Interviewer: What surface of the target does this binder cover?

Designer: A largely helical patch on a cytochrome b5 heme-binding domain-containing protein from the CUG-Ser1 clade, where aromatic and aliphatic side chains are bordered by lysines and arginines. The 69-residue minibinder lays two helices across it. Every structure and outcome here is a computed prediction, not a laboratory measurement.

Interviewer: The target sequence is: MTRSQLALYNGEDKPEMYVAIKGYVYDVTSNAKSYGPGKAYHSLVARDCSRMLGMNILNVAKLYPEDGNSATNEPNHRRSEIDTWSVSDLTERQQATVDKWELFFKKRYRIVAVIVDHGFKTV

The starting binder is: SKEYPKLSKAELAALRKRLDATEHAAMKRMMEIQDENGPGGEASDEQNQQVIDLVDQLIEILDILEANQ

Backbone model:
Amino acid sequence: MTRSQLALYNGEDKPEMYVAIKGYVYDVTSNAKSYGPGKAYHSLVARDCSRMLGMNILNVAKLYPEDGNSATNEPNHRRSEIDTWSVSDLTERQQATVDKWELFFKKRYRIVAVIVDHGFKTV
Amino acid sequence: SKEYPKLSKAELAALRKRLDATEHAAMKRMMEIQDENGPGGEASDEQNQQVIDLVDQLIEILDILEANQ
């Protein structure tokens, strides 16, 4: 699955809701109470959320309030810090947080795909 | 695996409610940490550990539920 394909699984463009952690795609559709539009975790949906989980970021608009004004050709500049797949530059505690969330997702949700374009393909 | 208690139907229902409540608490703590640190701020080791502890509780609840199936 590519990043562009993943972006469609937001519960609106497609009925399924997917979240990627360290390149593994989890199906969270059954938990619309947490991940549905307007719910607390919806900002994690349809993207790799590894850096968001490690950095404790759920409200992207609060971090980048100009994103609505930069909806032209420049929205990617403001999101590059959380839209990358690399966690190797995060602190040891932040990486431990990502690993703990990954373990939880692995136990609670089904893996449905792996991401194939740019990112951590290490197992 | 033999370290997990055998629970009644009522205790399992309460445990599932606790799973939902704890997942919500983890979300709330992440948002609080983001607000406490402000734009560009990084979470302290203590703040990160608080989230890890909540996720550990979630994992333990899932293990207990699995063992009682």

How do they fit together?

Designer: On binder helix 1, Ala26 and Met30 meet target Trp101. On helix 2, Ile59 and Leu62 meet target Phe104, while aspartates pair with the basic rim. Each step mutates the baseline, the best binder so far, and its mutations carry forward only if it improves on that baseline.

Interviewer: Take phenylalanine in place of Asn48 and isoleucine in place of Val55. Does this variant hold the target more tightly?

Designer: It is predicted to, and becomes the baseline. On helix 2, Phe48 gives up a hydrogen bond to target Asn56 and lies against target Arg93 and Gln94. Ile55 keeps target Lys100 and Trp101 but leaves Phe104. Extra nonpolar bulk may help, though neither mutation can be credited alone.

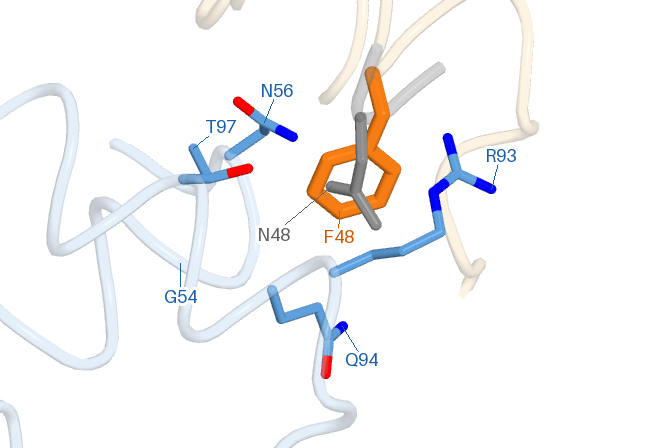
Phenylalanine in place of Asn48 near target Asn56, Arg93 and Gln94, with the old side chain gray, the new one orange and target residues blue. Only one of the repeated predictions is pictured each time, with dashes for its possible hydrogen bonds; a bond that most other predictions lack is treated as absent in the text.

Interviewer: True or false: lysine in place of Ala43, with isoleucine in place of Leu58, would outperform the baseline.

Designer: False, it is expected to underperform. Lys43, in a loop, finds no steady partner, and Ile58 still meets target Phe104. Elsewhere, binder Asp20 loses its salt bridge to target Arg108, so the cost may be indirect.

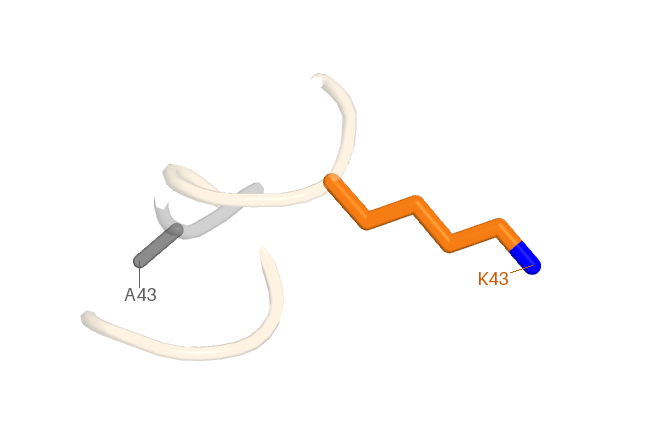
Lysine in place of Ala43, with the old binder overlaid on the new pose and no target residue close enough to draw.

Interviewer: Does binding rise with serine in place of Pro39 and glutamine in place of Ile52?

Designer: No, predicted binding stays about flat. Loop residue 39 hardly reaches the target either way. Gln52 hydrogen-bonds to target Thr97 and Lys100, which isoleucine rested against, suggesting an even trade.

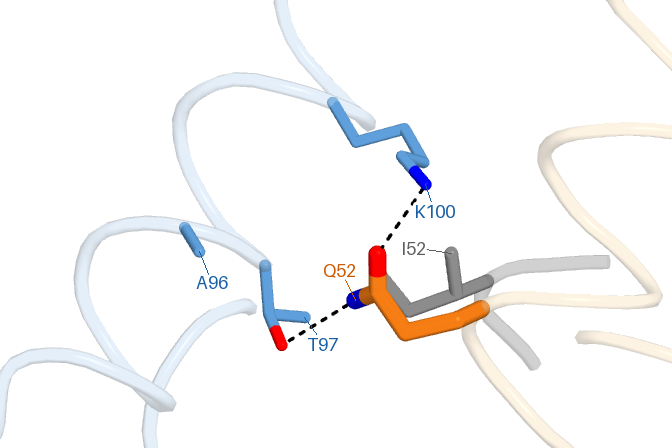
Glutamine in place of Ile52, beside target Ala96, Thr97 and Lys100.

Interviewer: Does valine in place of Leu19, with aspartate in place of Glu23, tighten the grip?

Designer: Seemingly not; the modelled grip loosens greatly. On helix 1, Leu19 touches target Arg108, while Glu23 pairs with that arginine and hydrogen-bonds to target Asn31, Tyr35 and Tyr109. Shorter side chains may not reach, but the variant cannot be placed reliably, so its contacts are unknown.

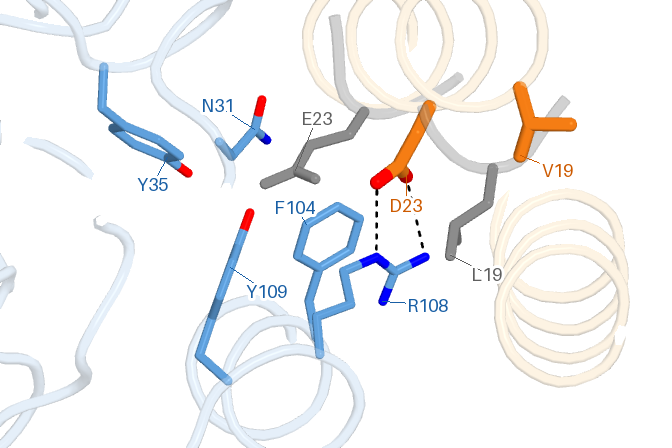
Valine in place of Leu19 and aspartate in place of Glu23, with target Asn31, Tyr35, Arg108 and Tyr109.

Interviewer: True or false: tryptophan in place of Ala26, with glutamate in place of Pro39, would bind better.

Designer: False, it is predicted to do far worse. Ala26 sits against target Trp101. Tryptophan reaches target Phe104 too, but the binder shifts and its Met30 loses target Leu53, Asn56 and Leu58. Glu39 only grazes the target. The large ring probably lacks room.

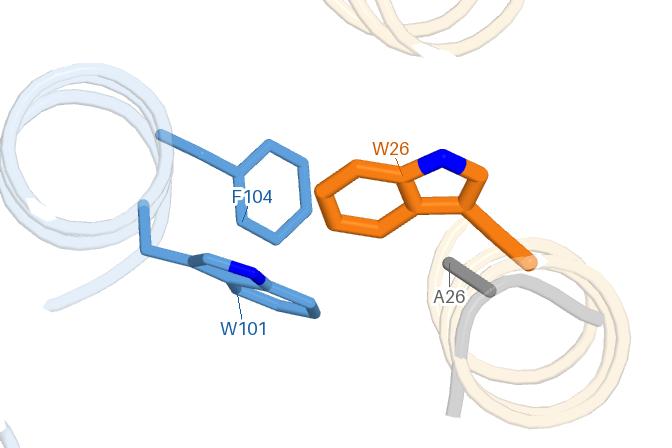
Tryptophan in place of Ala26, beside target Trp101 and Phe104.

Interviewer: Tell me whether binding rises with tryptophan in place of Gln34 and tyrosine in place of Asp35.

Designer: No, computed binding falls. Trp34 still touches target Ile57 and Lys62 but lacks glutamine's hydrogen bonds to the backbone of target Leu58 and Asn59. Tyr35 forfeits the salt bridge to target Lys62. This end of helix 1 seems to favor polar partners.

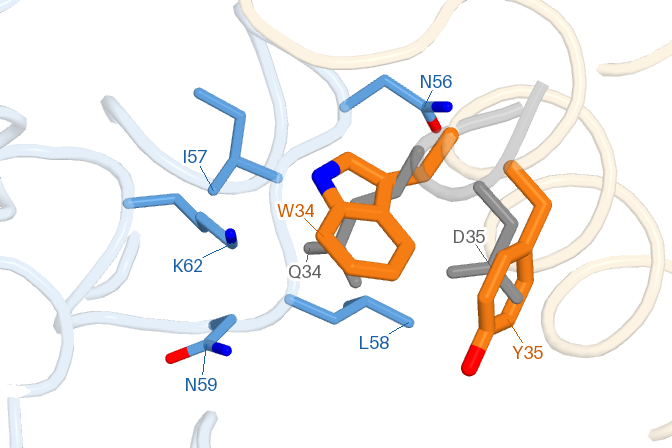
Tryptophan in place of Gln34 and tyrosine in place of Asp35, near target Ile57, Leu58, Asn59 and Lys62.

Interviewer: Is the hold tighter with asparagine in place of Glu3 and phenylalanine in place of Glu23?

Designer: Yes, in the prediction, and both carry forward. Loop residue 3 has no steady contact. Phe23 exchanges glutamate's polar network for packing against target Tyr35, Tyr41, Trp101 and Phe104, and binder His24 gains a hydrogen bond to target Tyr41. A ring plausibly suits this aromatic pocket better than a charge that must shed water.

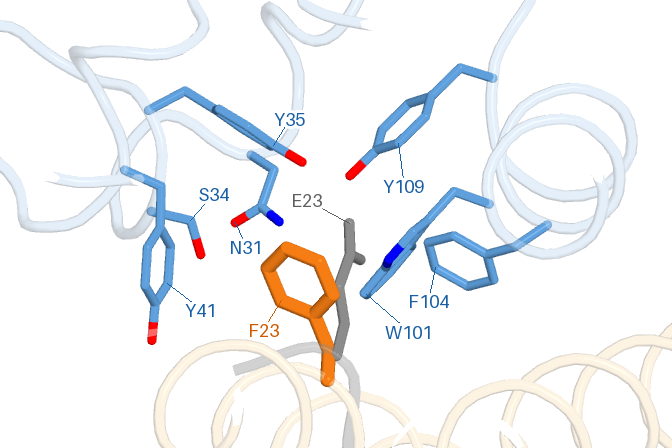
Phenylalanine in place of Glu23, among target Tyr35, Tyr41, Trp101 and Phe104.

Interviewer: True or false: isoleucine in place of Phe48, with tryptophan in place of Leu62, would beat that baseline.

Designer: False, they are expected to roughly tie. Ile48 keeps target Arg93 but loses Ala96. Trp62, late in helix 2, leaves target Phe104 and hydrogen-bonds to the backbone of target Lys107. Gains and losses may cancel.

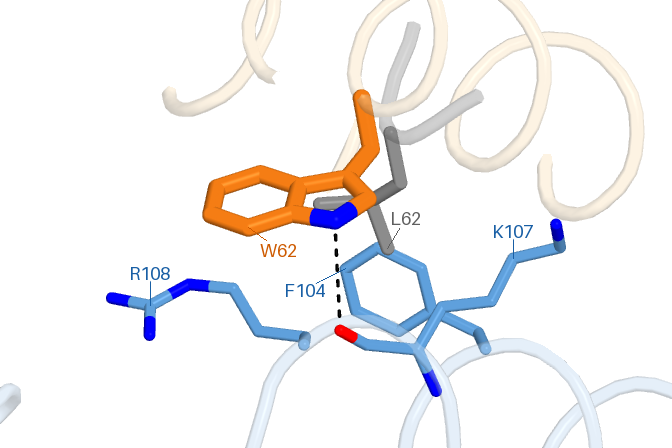
Tryptophan in place of Leu62, near target Phe104, Lys107 and Arg108.

Interviewer: Does binding rise after putting serine in place of Glu42 and aspartate in place of Leu62?

Designer: No, it is predicted to fall. Loop residue 42 has little contact to lose. Asp62 keeps target Lys107 but loses Phe104 and Arg108, and the binder shifts. Despite the positive charges nearby, a short acid seems a poor substitute for leucine's packing.

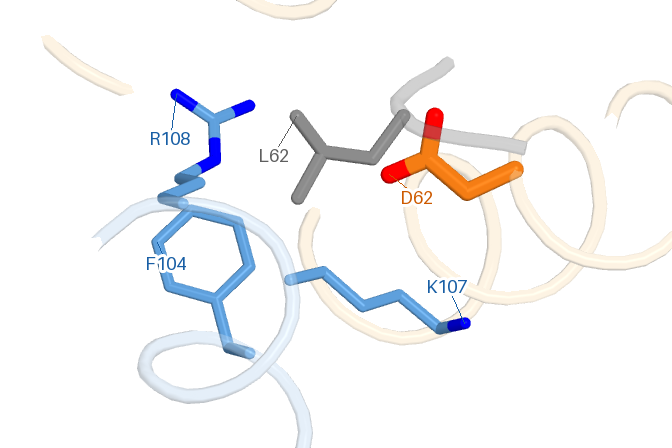
Aspartate in place of Leu62, near target Phe104, Lys107 and Arg108.

Interviewer: Does leucine in place of Met27, with valine in place of Ile55, hold on more tightly?

Designer: Seemingly not; the computed grip loosens. Met27 on helix 1 spans target Tyr41, Leu58 and Trp101, whereas leucine reaches only the tyrosine. Val55 keeps isoleucine's partners, so methionine's flexible reach may be what is missing.

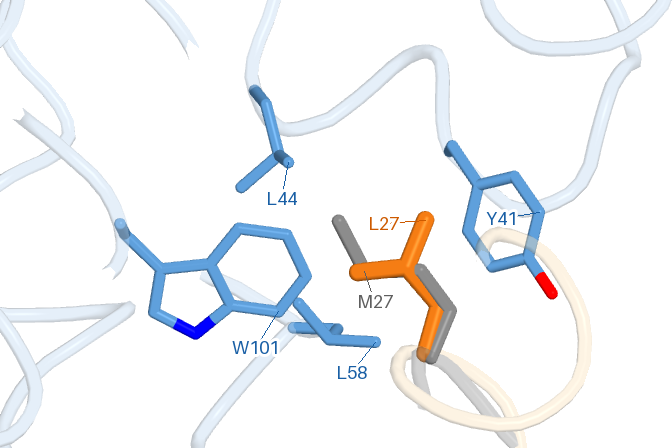
Leucine in place of Met27, with target Tyr41, Leu58 and Trp101.

Interviewer: True or false: serine in place of Met30, with asparagine in place of Ile55, would outperform the baseline.

Designer: False, it is predicted to underperform badly. Met30 nestles among target Leu53, Asn56, Leu58 and Trp101, a pocket serine scarcely reaches. Asn55 hydrogen-bonds to the target backbone at Lys100 but leaves Trp101, and the binder moves. Together they probably hollow out the hydrophobic center.

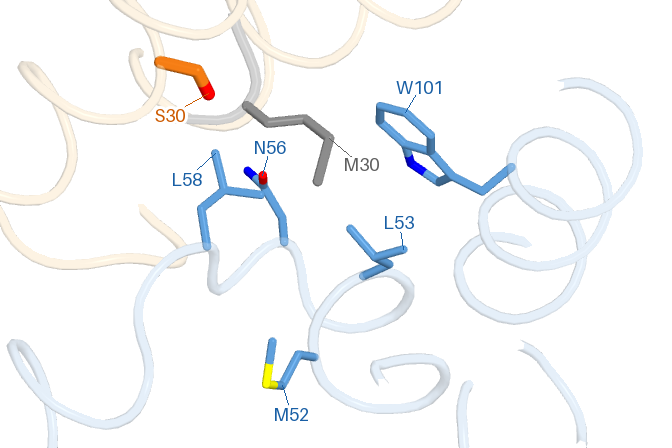
Serine in place of Met30, with target Leu53, Asn56, Leu58 and Trp101.

Interviewer: Tell me whether binding rises with serine in place of Val51 and isoleucine in place of Leu62.

Designer: No, predicted binding falls steeply, with no dependable placement of the binder. Val51 on helix 2 only brushes the target, while Leu62 meets target Phe104, Lys107 and Arg108. Added polarity or altered branching might disturb the helix's packing, but the contacts cannot settle that.

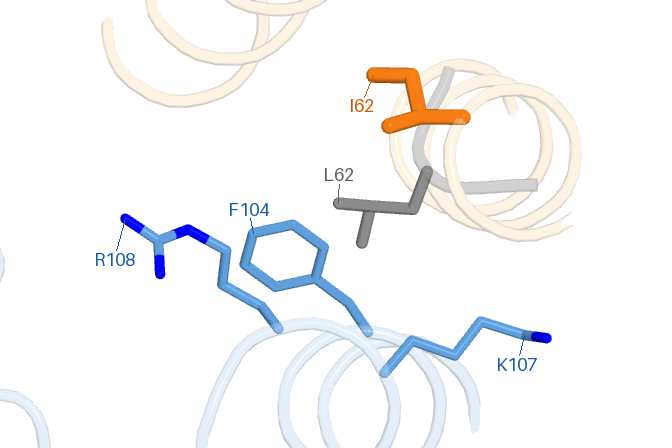
Isoleucine in place of Leu62, overlaid on the earlier pose beside target Phe104, Lys107 and Arg108.

Interviewer: Is the grip tighter with phenylalanine in place of Leu19 and aspartate in place of Gly38?

Designer: Seemingly not; the modelled grip stays similar. Phe19 settles against target Phe104 and Arg108, which leucine only skims, but binder Phe23 and Leu58 lose target Trp101, perhaps offsetting that. Loop residue 38 has no steady partner either way.

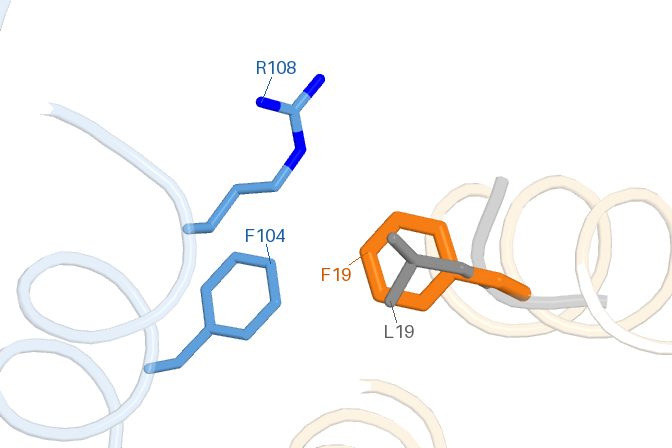
Phenylalanine in place of Leu19, beside target Phe104 and Arg108.

Interviewer: True or false: phenylalanine in place of Asp45, with glutamine in place of Val51, would bind better.

Designer: False, it is expected to do far worse, and its position is uncertain. Phenylalanine cannot reproduce the salt bridge from Asp45, early in helix 2, to target Arg93. Binder position 51 also turns polar again. Either could be responsible.

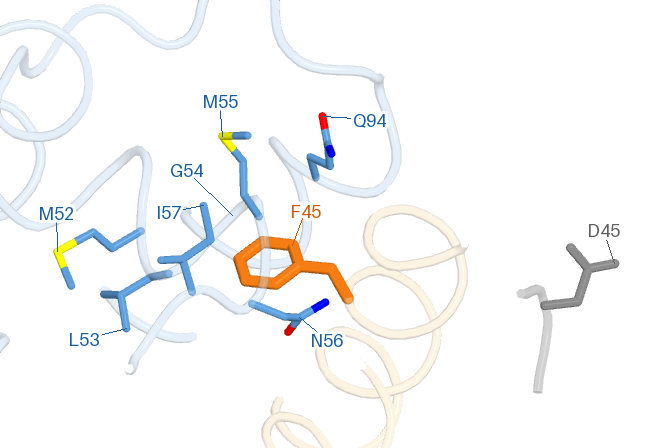
Phenylalanine in place of Asp45, overlaid on the earlier pose near target Met55, Asn56 and Gln94.

Interviewer: Does binding rise with histidine in place of Lys2 and isoleucine in place of Thr22?

Designer: Yes, computed binding rises, and this becomes the baseline. Neither loop position 2 nor helix 1 position 22 steadily touches the target, before or after, so the contacts leave the gain unexplained.

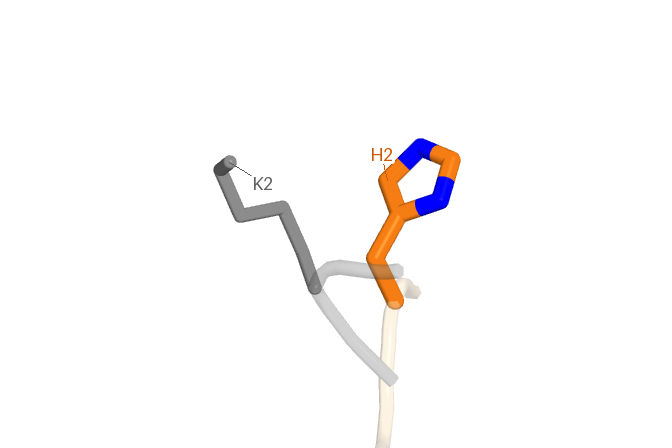
Histidine in place of Lys2, with the old binder overlaid on the new pose and no target residue close enough to draw.

Interviewer: Does valine in place of Ile59, with histidine in place of Glu66, strengthen the hold?

Designer: Apparently not; the predicted hold is similar. Val59 retains target Leu103, Phe104 and Lys107. His66, near the end of helix 2, adds a hydrogen bond to that lysine's backbone, while binder Met27 loses target Leu58. These small changes may balance.

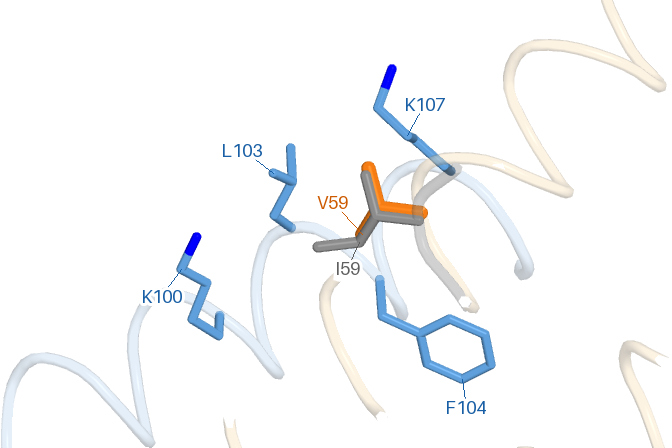
Valine in place of Ile59, beside target Leu103, Phe104 and Lys107.

Interviewer: True or false: methionine in place of Val51, with arginine in place of Leu62, would beat the baseline.

Designer: False, it is predicted to underperform. Met51 reaches target Trp101 while binder Met30 loses it, suggesting competition for space. Arg62 keeps leucine's partners and adds a backbone hydrogen bond, but its charge may sit poorly beside target Lys107 and Arg108.

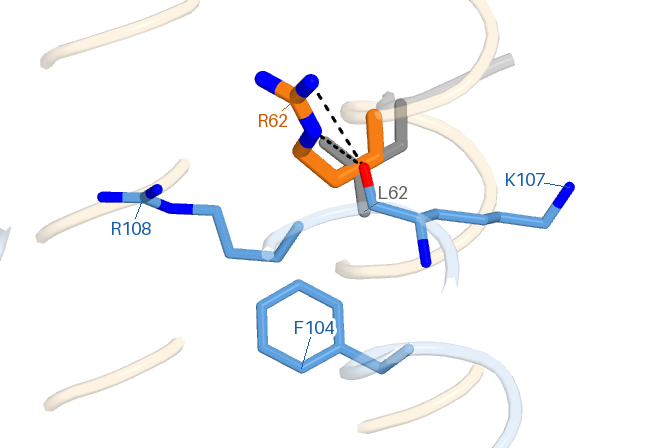
Arginine in place of Leu62, near target Phe104, Lys107 and Arg108.

Interviewer: Tell me whether binding rises with alanine in place of Asp35 and tyrosine in place of Phe48.

Designer: No, modelled binding falls. Tyr48 trades target Ala96 for Asn56 and a hydrogen bond to Gln94, but Ala35 abandons the salt bridge to target Lys62. Both steps removing that bridge fare worse, which suggests it matters, though neither isolates it.

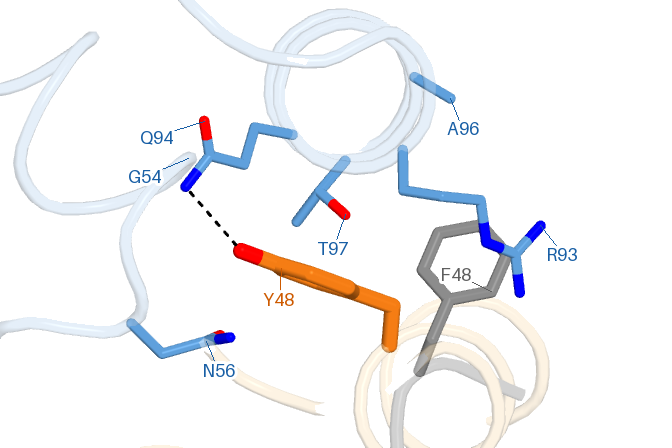
Tyrosine in place of Phe48, near target Asn56, Arg93 and Gln94.

Interviewer: Does alanine in place of Leu19, with phenylalanine in place of Asp63, grip more tightly?

Designer: Seemingly not; the predicted grip is far looser. Ala19 loses leucine's light contact. On helix 2, Phe63 rests against target Lys107 without aspartate's salt bridge, although binder Glu66 forms one instead. Farther off, binder Gln34 loses target Ile57 and Asn59, hinting that the disturbance spreads.

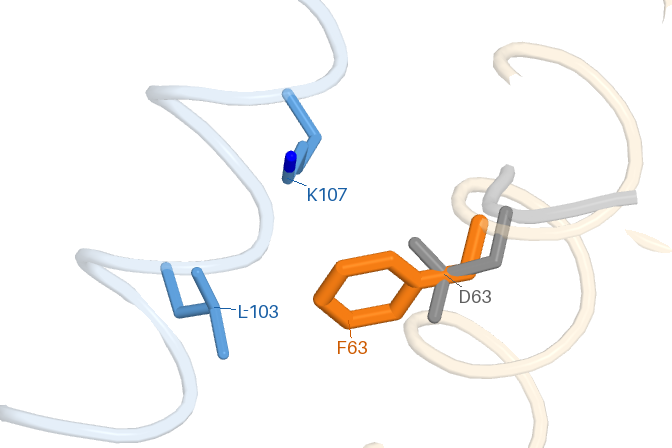
Phenylalanine in place of Asp63, beside target Leu103 and Lys107.

Interviewer: Which design comes out best?

Designer: The one carrying His2, Asn3, Ile22, Phe23, Phe48 and Ile55. It is predicted to bind far better than the starting binder, with a confidently modelled interface. Its sequence is: SHNYPKLSKAELAALRKRLDAIFHAAMKRMMEIQDENGPGGEASDEQFQQVIDLIDQLIEILDILEANQ

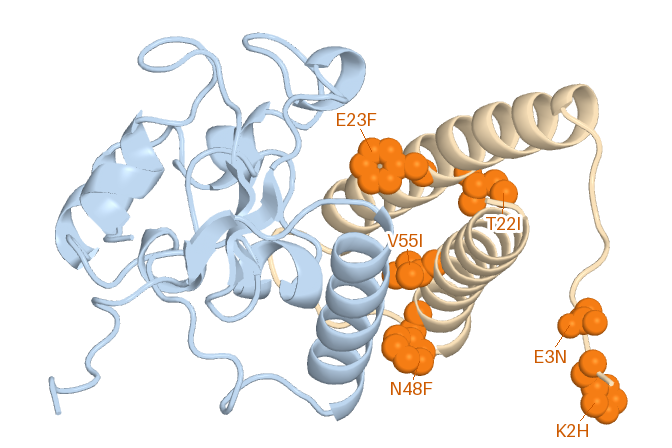
The whole final complex, with the target pale blue, the binder pale orange and side chains that differ from the start as orange spheres.

Interviewer: So what does this target want from a binder?

Designer: Mutations come in pairs here, so individual preferences are inferences. The predictions favor a nonpolar center around target Trp101 and Phe104. On the binder, that means an aromatic ring at 23, a small residue at 26, methionines at 27 and 30, isoleucine at 55, leucine at 58, and hydrophobic side chains at 48, 59 and 62.

Around that center, they favor binder Gln34 for hydrogen bonds to the target backbone, and aspartates at 35, 45, 56 and 63 facing target Lys62, Arg93, Lys100 and Lys107, respectively. They disfavor removing the charges at binder positions 35, 45 or 63, adding bulk at 26, shrinking 19 or 30, placing either charge at 62, or making Val51 polar or longer.